This review covers a computational campaign to improve a 90-residue minibinder against the acylphosphatase of Mycolicibacterium sphagni, a small enzyme that hydrolyses acylphosphates. Every structure and every binding outcome described here was computed, and none was measured.

Target sequence: MAGPDVRLTAWVHGHVQGVGFRWWMRSRALELGLTGYASNQADGRVLVVAQGSRPDCERLLALLEGGAAPGHVVTVVADWSAAGEPLRGFVEK

Starting binder sequence: SEEEEFVRDMRNLLILAREESVDPARDARNYLVNKYGTNSDYGKRALEAYKEAVLLYKPEEEHEELIREFEEALEEKRRERLEELEEELQ

This is the structural model for those sequences.
Amino acid sequence: MAGPDVRLTAWVHGHVQGVGFRWWMRSRALELGLTGYASNQADGRVLVVAQGSRPDCERLLALLEGGAAPGHVVTVVADWSAAGEPLRGFVEK
Amino acid sequence: SEEEEFVRDMRNLLILAREESVDPARDARNYLVNKYGTNSDYGKRALEAYKEAVLLYKPEEEHEELIREFEEALEEKRRERLEELEEELQ
Repeated sequence: MAGPDVRLTAWVHGHVQGVGFRWWMRSRALELGLTGYASNQADGRVLVVAQGSRPDCERLLALLEGGAAPGHVVTVVADWSAAGEPLRGFVEK
Repeated sequence: SEEEEFVRDMRNLLILAREESVDPARDARNYLVNKYGTNSDYGKRALEAYKEAVLLYKPEEEHEELIREFEEALEEKRRERLEELEEELQ
């Protein structure tokens, strides 16, 4: 029996805008069956919100921290919470 | 493999192209050009896949601009690479 869905909220710092990061993130999230979004922030960060199983969200976070992302990720500040309202798909904002 | 990764990226391009806004299409362009733009074979193949996705899923009034932007980005990427190589040879 699968555990309840969780929410990963990740603030991604670095050279992550204008380099295809949100498209890459969306591609990885959809491959993992996660819903949510990746959003460019005015201060140059990207906010990533993902919902799904804990293991799949952990896999997404590992990809963010593992050096595979386009551009250059300097720091990821992650927060975990219970899943909120269901989200449809994974989109760029 | 490099070919398997390319095929995966092309599949994701077609899945993700359904967004009506142009921002996701331009973000995909940035990714594809950065990753494949200095390889002539993959760059041409990525451009053709991008054209197909645009023609299938984006509003007609945006087709020419989106495709032109991709073509220009490919040319710029190749020019930047040539400049880097010339500097390394000095």

The starting design was modelled with two helices, and the loop between them, against one patch of the target. From helix 1, the binder's Leu16 packed on the target's Trp23, Arg26, Ser27 and Leu30, while Asn12 hydrogen-bonded to Glu31 and Arg8 formed a salt bridge with the same glutamate. In the loop, the binder's Glu19 paired with the target's Arg26. From helix 2, Asp27 hydrogen-bonded to the backbone of the target's Arg22 and Trp23, Asn30 reached the backbone of Gly18, and Tyr31 lay against Gly20, Trp23, Trp24 and Pro70. The patch was therefore mixed: a greasy centre around Trp23 and Leu30, several arginines, and two acids, Glu31 and Glu92.

Each trial replaced one or more binder residues in the parent sequence, meaning the best design so far. A variant predicted to do better became the next parent.

## Trial 1: Leu16Glu

The binder's Leu16, on helix 1, packed on the target's Trp23, Arg26, Ser27 and Leu30. The replacement put a negative charge there. In the event of Leu16Glu, affinity for the target would probably decrease, and by a wide margin, so the parent sequence stood. The model gave no trustworthy placement for the variant, so new contacts could not be read. A likely reason is that a charged side chain was a poor substitute for leucine against Trp23 and Leu30.

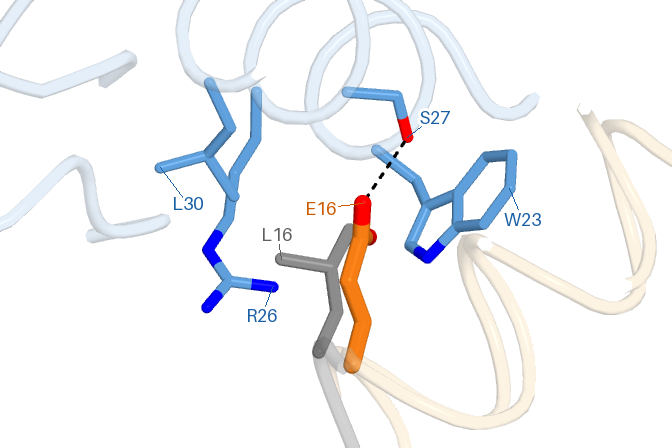
Leu16Glu, with the old side chain in gray, the new one in orange and the target's Trp23, Arg26, Ser27 and Leu30 in blue. Only one of the repeated predictions is pictured each time, with dashes for its possible hydrogen bonds; a bond that most other predictions lack is treated as absent in the text.

## Trial 2: Leu16Ala

The same leucine, with the same four target neighbours, was cut back to a methyl group. So, the Leu16Ala variant versus the parent sequence: the variant was predicted to bind far more weakly, and it was not kept. Again the pose was too uncertain to interpret. Alanine is nonpolar, so charge cannot be the explanation here; lost bulk probably was.

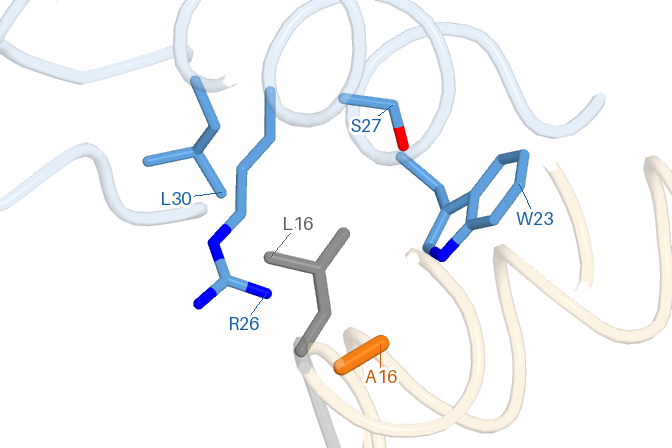
Leu16Ala beside the target's Trp23, Arg26, Ser27 and Leu30.

## Trial 3: Arg29Lys

The binder's Arg29, on helix 2, had no steady contact with the target. The replacement kept its positive charge and changed the head group. The Arg29Lys variant's predicted affinity for the target increased, and lysine was carried into the parent sequence. Lys29 made no steady contact either. Elsewhere, the binder's Asp9 gained a salt bridge with the target's Arg28, but nothing visible links that to position 29, so the gain remains unexplained.

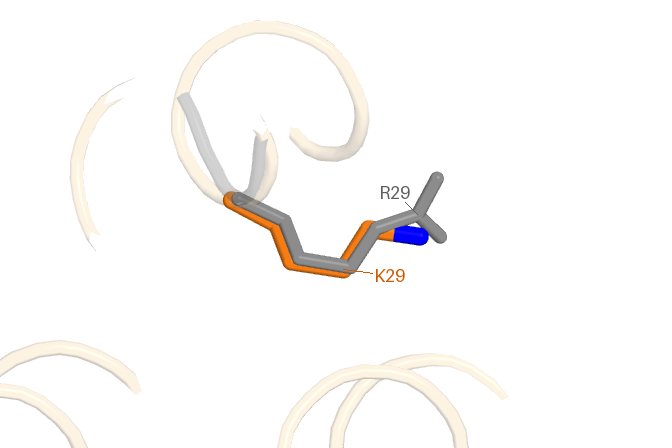
Arg29Lys on the binder's second helix, with no target residue close enough to be drawn.

## Trial 4: Arg18Pro

The binder's Arg18 sat in the loop after helix 1, without a steady target contact. Proline removed its charge and stiffened the backbone. In the event of Arg18Pro, affinity would probably decrease greatly, and arginine stayed in the parent. No dependable pose emerged. Since the old side chain had no contact to lose, a changed loop shape is the likelier cause, though the model does not show it.

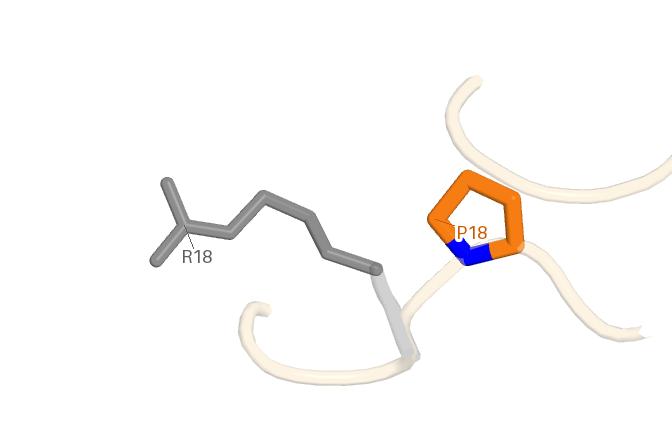
Arg18Pro in the binder's loop, laid onto the parent's pose, with no target residue close enough to be drawn.

## Trial 5: Leu16Asp

Position 16 was tested with a shorter acid, again in place of a leucine packed on the target's Trp23, Arg26, Ser27 and Leu30. So, the Leu16Asp variant versus the parent sequence: the variant was predicted to bind far more weakly, and the parent was unchanged. Its placement was not reliable enough to list contacts. Aspartate combines the drawbacks of the two earlier residues, being both small and charged, which probably left the greasy surface unsatisfied.

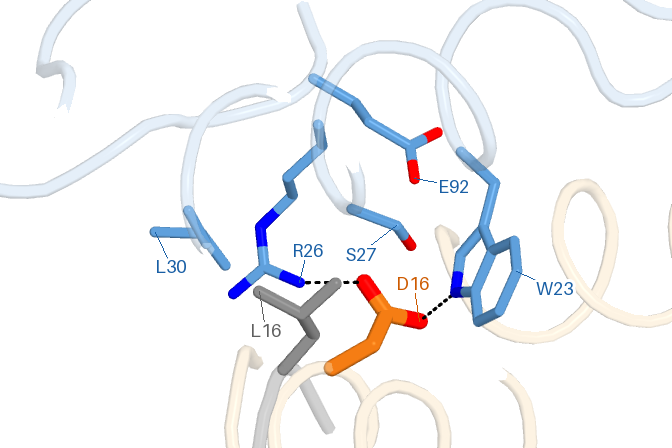
Leu16Asp near the target's Trp23, Arg26, Ser27, Leu30 and Glu92.

## Trial 6: Leu16Val

Valine kept the leucine's greasy character at position 16 but was one carbon shorter. The Leu16Val variant's predicted affinity for the target decreased sharply, and leucine remained. This time the contacts were readable. Val16 still packed on the target's Trp23 and Arg26 but lost Ser27 and Leu30. The binder's Asp9 came against Trp23, while Asn12 lost its packing on Leu30 and Leu13 its packing on Trp23. Valine was probably too short to fill the space.

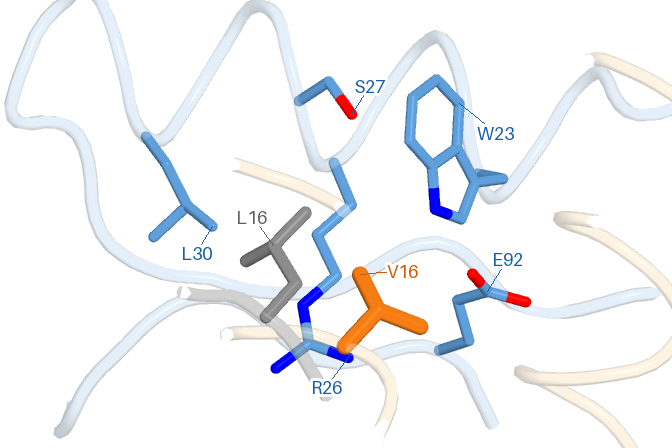
Leu16Val, with the target's Trp23, Arg26, Ser27, Leu30 and Glu92.

## Trial 7: Asn30His

The binder's Asn30, on helix 2, packed on the target's Val19 in the parent model. Histidine offered a larger, still polar ring. In the event of Asn30His, affinity would probably decrease, so asparagine stayed. Yet His30 packed on both Gly18 and Val19 and hydrogen-bonded to the backbone of Gly18. The one loss was the binder's Tyr31 coming off Gly20. That may have mattered, but the local contacts alone do not account for the result.

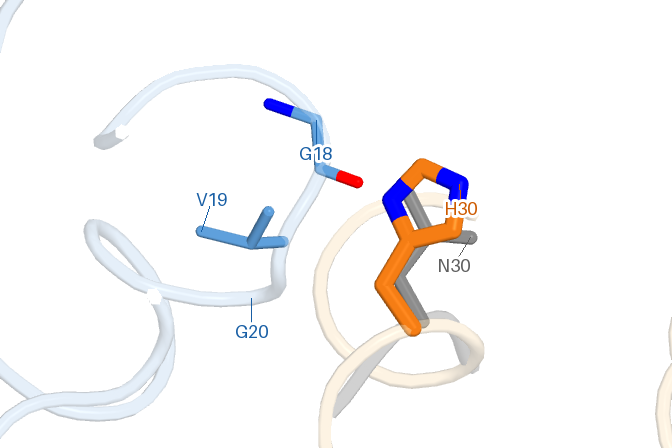
Asn30His beside the target's Gly18, Val19 and Gly20.

## Trial 8: Leu16Phe/Glu19Ala/Asp23Ser

Three binder residues changed together. Leu16 held its four-residue packing site, Glu19 in the loop had only slight contact with the target's Arg26, and Asp23, at the start of helix 2, had only slight contact with Glu92. So, the triple variant versus the parent sequence: it was predicted to bind far more weakly, and none of the three was kept. Phe16 touched the same four target residues as leucine had, and the binder's Asp27 gained a salt bridge with Arg22. However, Asn12 lost Leu30, Leu13 lost Trp23 and Asp27 lost Gly20. The bulkier ring may have disturbed its neighbours, but the trial cannot separate the three effects.

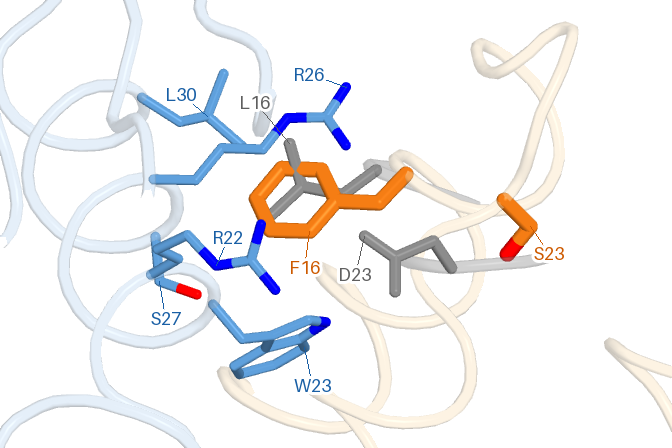
Leu16Phe and Asp23Ser, with the target's Arg22, Trp23, Arg26, Ser27 and Leu30.

## Trial 9: Arg8Lys

The binder's Arg8, on helix 1, packed on the target's Glu31 and formed a salt bridge with it, despite lying near the like-charged Arg28. The Arg8Lys variant's predicted affinity for the target decreased, and arginine was retained. Lys8 kept every one of those contacts, so the list does not explain the drop. Arginine's broader charged group may simply have suited the glutamate better.

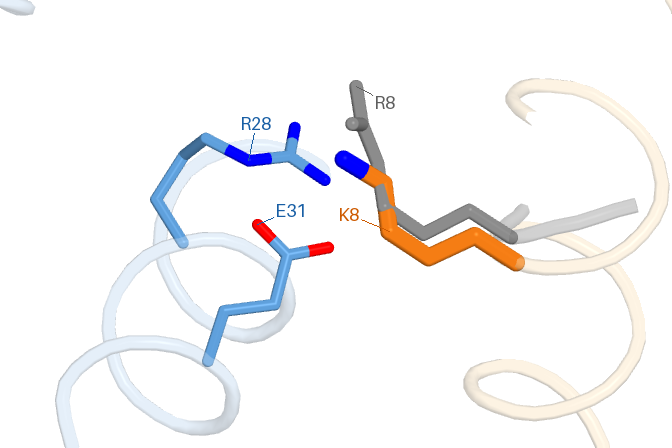
Arg8Lys between the target's Arg28 and Glu31.

## Trial 10: Leu16Met/Glu20Phe/Asp27Lys

Leu16 was again in its packing site. The loop's Glu20 hydrogen-bonded to the target's Trp23 and paired with Arg26. Asp27, on helix 2, hydrogen-bonded to the backbone of Arg22 and Trp23 and packed on Gly20, Trp23 and Glu92. In the event of these three replacements, affinity would probably decrease greatly, and the parent stood. No believable pose was available. Two acids close to target arginines had gone, one of them replaced by a positive charge, which is a plausible cause, but the contributions remain tangled.

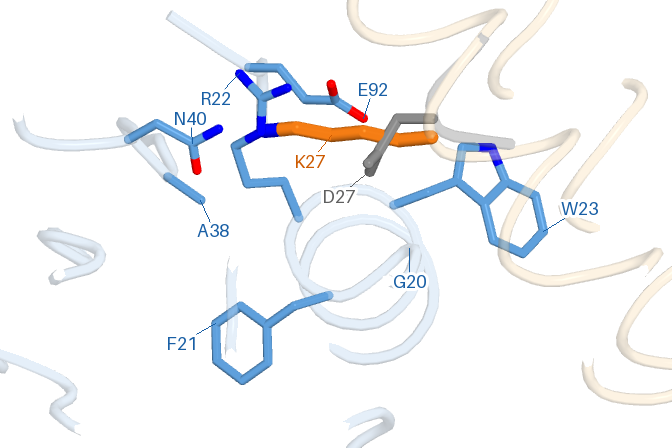
Asp27Lys, laid onto the parent's pose, near the target's Gly20, Arg22, Trp23 and Glu92.

## Trial 11: Asn12Asp/Leu13Ile/Asp27Tyr

On helix 1, the binder's Asn12 packed on the target's Leu30 and hydrogen-bonded to Glu31, while Leu13 packed on Trp23. On helix 2, Asp27 held its backbone hydrogen bonds to Arg22 and Trp23. So, the triple variant versus the parent sequence: it was predicted to bind far more weakly, and all three original residues stayed. The model could not place it confidently. Asp12 would have set a negative charge near Glu31, a likely penalty, though either of the other changes could have contributed.

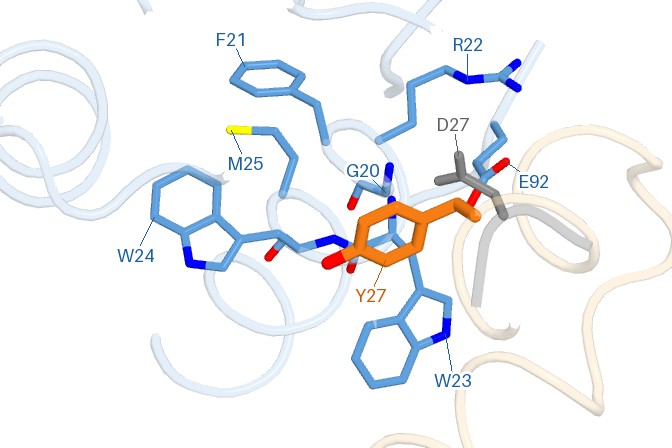
Asp27Tyr, laid onto the parent's pose, near the target's Gly20, Arg22, Trp23 and Glu92.

## Trial 12: Tyr31Ala

The binder's Tyr31, on helix 2, packed on the target's Gly20, Trp23, Trp24 and Pro70. Alanine removed the whole ring. The Tyr31Ala variant's predicted affinity for the target decreased by a wide margin, and tyrosine was kept. No secure pose was returned. The likeliest reason is the loss of a large aromatic surface facing two tryptophans and a proline.

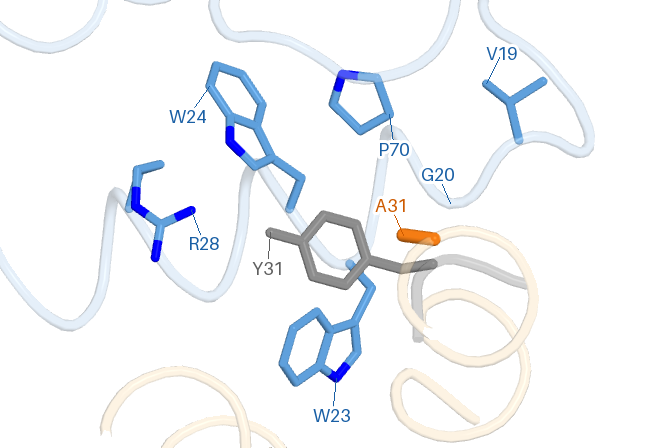
Tyr31Ala, laid onto the parent's pose, near the target's Gly20, Trp23, Trp24 and Pro70.

## Trial 13: Pro24Ser

The binder's Pro24, near the start of helix 2, packed on the target's Glu92. Serine was smaller and polar. In the event of Pro24Ser, affinity would probably increase, and serine joined Lys29 in the parent sequence. Ser24 still packed on Glu92, and the backbone of the binder's Glu19 gained a hydrogen bond to Arg26. A polar residue may be more at ease beside a glutamate than proline is.

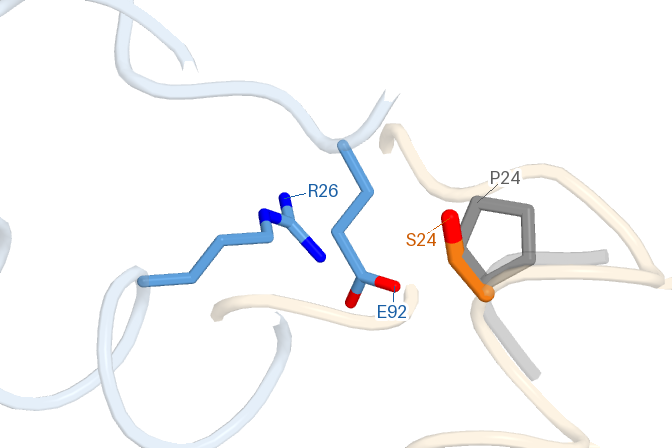
Pro24Ser with the target's Arg26 and Glu92.

## Trial 14: Glu19Asp

In the new parent, the loop's Glu19 made a backbone hydrogen bond to the target's Arg26 and a salt bridge with Arg88. Aspartate kept the charge on a shorter side chain. So, the Glu19Asp variant versus the parent sequence: the variant was predicted to bind more weakly, and glutamate stayed. Asp19 made no steady contact. Its shorter reach probably cost it Arg88.

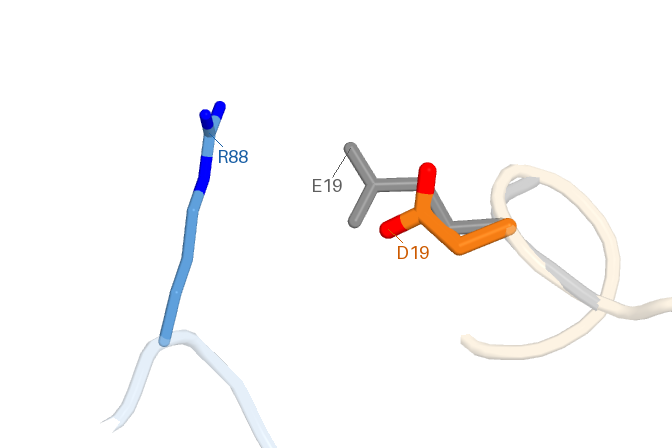
Glu19Asp near the target's Arg88.

## Trial 15: Arg8Ala/Asn12Ser/Asn34Ala

Two helix 1 residues and one on helix 2 were trimmed. The binder's Arg8 formed its salt bridge with the target's Glu31, Asn12 packed on Ser27 and Leu30 and hydrogen-bonded to Glu31, and Asn34 only grazed Val19. The triple variant's predicted affinity for the target decreased greatly, and the parent was unchanged. The pose was unreliable. Losing Arg8's charge opposite Glu31 probably hurt, but its share cannot be isolated.

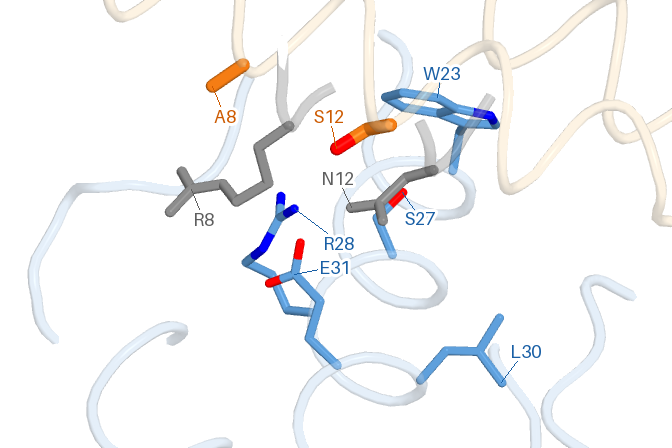
Arg8Ala and Asn12Ser near the target's Trp23, Ser27, Arg28, Leu30 and Glu31.

## Trial 16: Asn12Phe/Ile15Leu/Asp27Ser

The binder's Asn12 packed on the target's Ser27 and Leu30 and hydrogen-bonded to Glu31. Ile15 packed on Leu30. Asp27 hydrogen-bonded to the backbone of Gly20, Arg22 and Trp23. In the event of these replacements, affinity would probably decrease greatly, and none was adopted. Phe12 packed on Trp23, Ser27 and Glu31 but lost the hydrogen bond, Leu15 had no steady contact, and Ser27 kept only the Trp23 backbone bond while adding one to Glu92. The reduced hydrogen bonding is a reasonable suspect, shared among the changes.

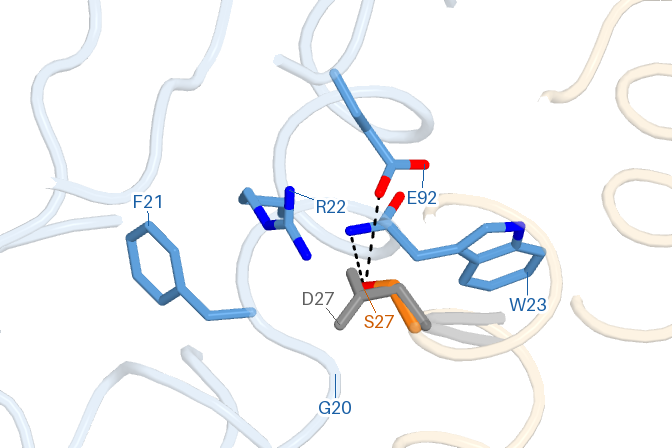
Asp27Ser near the target's Gly20, Phe21, Arg22, Trp23 and Glu92.

## Trial 17: Arg18Pro/Glu19Asp/Asn30Phe

Arg18 had no steady target contact. Glu19 held its backbone bond to the target's Arg26 and its salt bridge with Arg88. Asn30 hydrogen-bonded to the backbone of Gly18 and packed on Val19. So, the triple variant versus the parent sequence: the variant was predicted to bind tighter, and all three replacements were carried forward. The backbone of Pro18 now hydrogen-bonded to Arg26, as did that of Ala17, Asp19 formed a salt bridge with Arg26, and Phe30 packed on Gly18 and Val19. Leu16 shifted from Trp23 towards Glu31. Phe30's larger greasy surface may have helped, but the gain belongs to the combination.

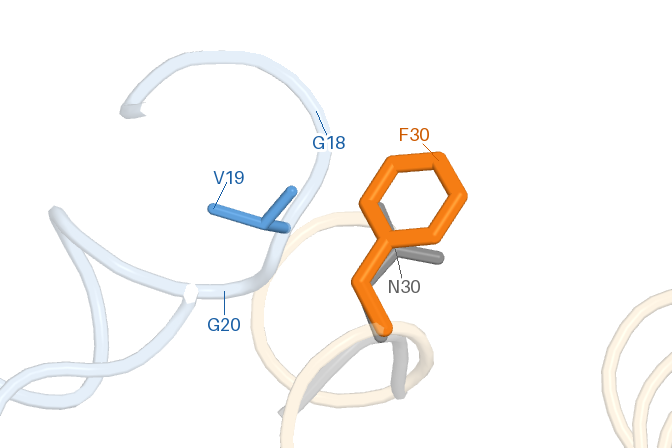
Asn30Phe against the target's Gly18, Val19 and Gly20.

## Trial 18: Asp9Glu

The binder's Asp9, on helix 1, had only light contact with the target's Trp23 and Arg28. Glutamate kept the charge and added length. The Asp9Glu variant's predicted affinity for the target decreased sharply, and aspartate stayed. Glu9 did form a salt bridge with Arg28, but the binder's Asn12 lost its packing on Trp23 and Ser27, and Leu16 lost Glu31. The longer side chain probably cost more in neighbouring contacts than its new pairing returned.

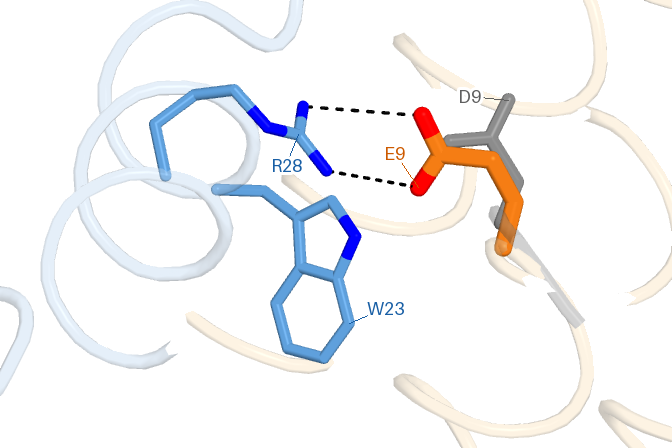
Asp9Glu near the target's Trp23 and Arg28.

## The resulting design

The best design overall was the parent left standing after the last trial. It carried Arg18Pro, Glu19Asp, Pro24Ser, Arg29Lys and Asn30Phe, and was predicted to bind far more tightly than the starting design.

Final binder sequence: SEEEEFVRDMRNLLILAPDESVDSARDAKFYLVNKYGTNSDYGKRALEAYKEAVLLYKPEEEHEELIREFEEALEEKRRERLEELEEELQ

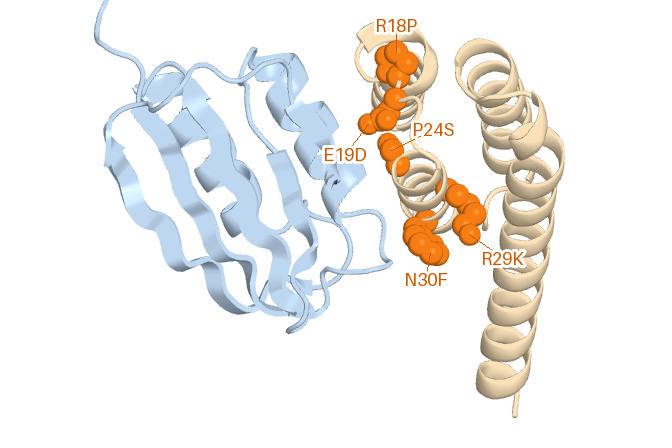
The whole final complex, with the target in pale blue, the binder in pale orange and the side chains that differ from the start as orange spheres.

## What this target wants from a binder

The predictions favor leucine at binder position 16, on the greasy ground around the target's Trp23 and Leu30. Acids, alanine and valine all fared far worse there alone; phenylalanine and methionine failed only in company, so they are less clearly excluded. Position 31 wants a large aromatic against Trp23, Trp24 and Pro70, and should not be cut to alanine.

Around that core, polar matching matters. Arginine at position 8 suits the target's Glu31 better than lysine does. Asparagine at 12 and aspartate at 27 are best left alone, although every replacement there was tested alongside others. At position 9, aspartate is preferred to the longer glutamate.

Position 30 accepted phenylalanine against Gly18 and Val19 within a successful combination, whereas histidine alone did worse. Serine at 24 is favored over proline beside Glu92, and lysine at 29 over arginine, for no visible reason. The loop at 18 and 19 depends on context: proline and aspartate each did worse alone, in earlier parents, yet were part of the combination that gained. Loop changes here are best judged together, with the target's Arg26 as the partner to satisfy.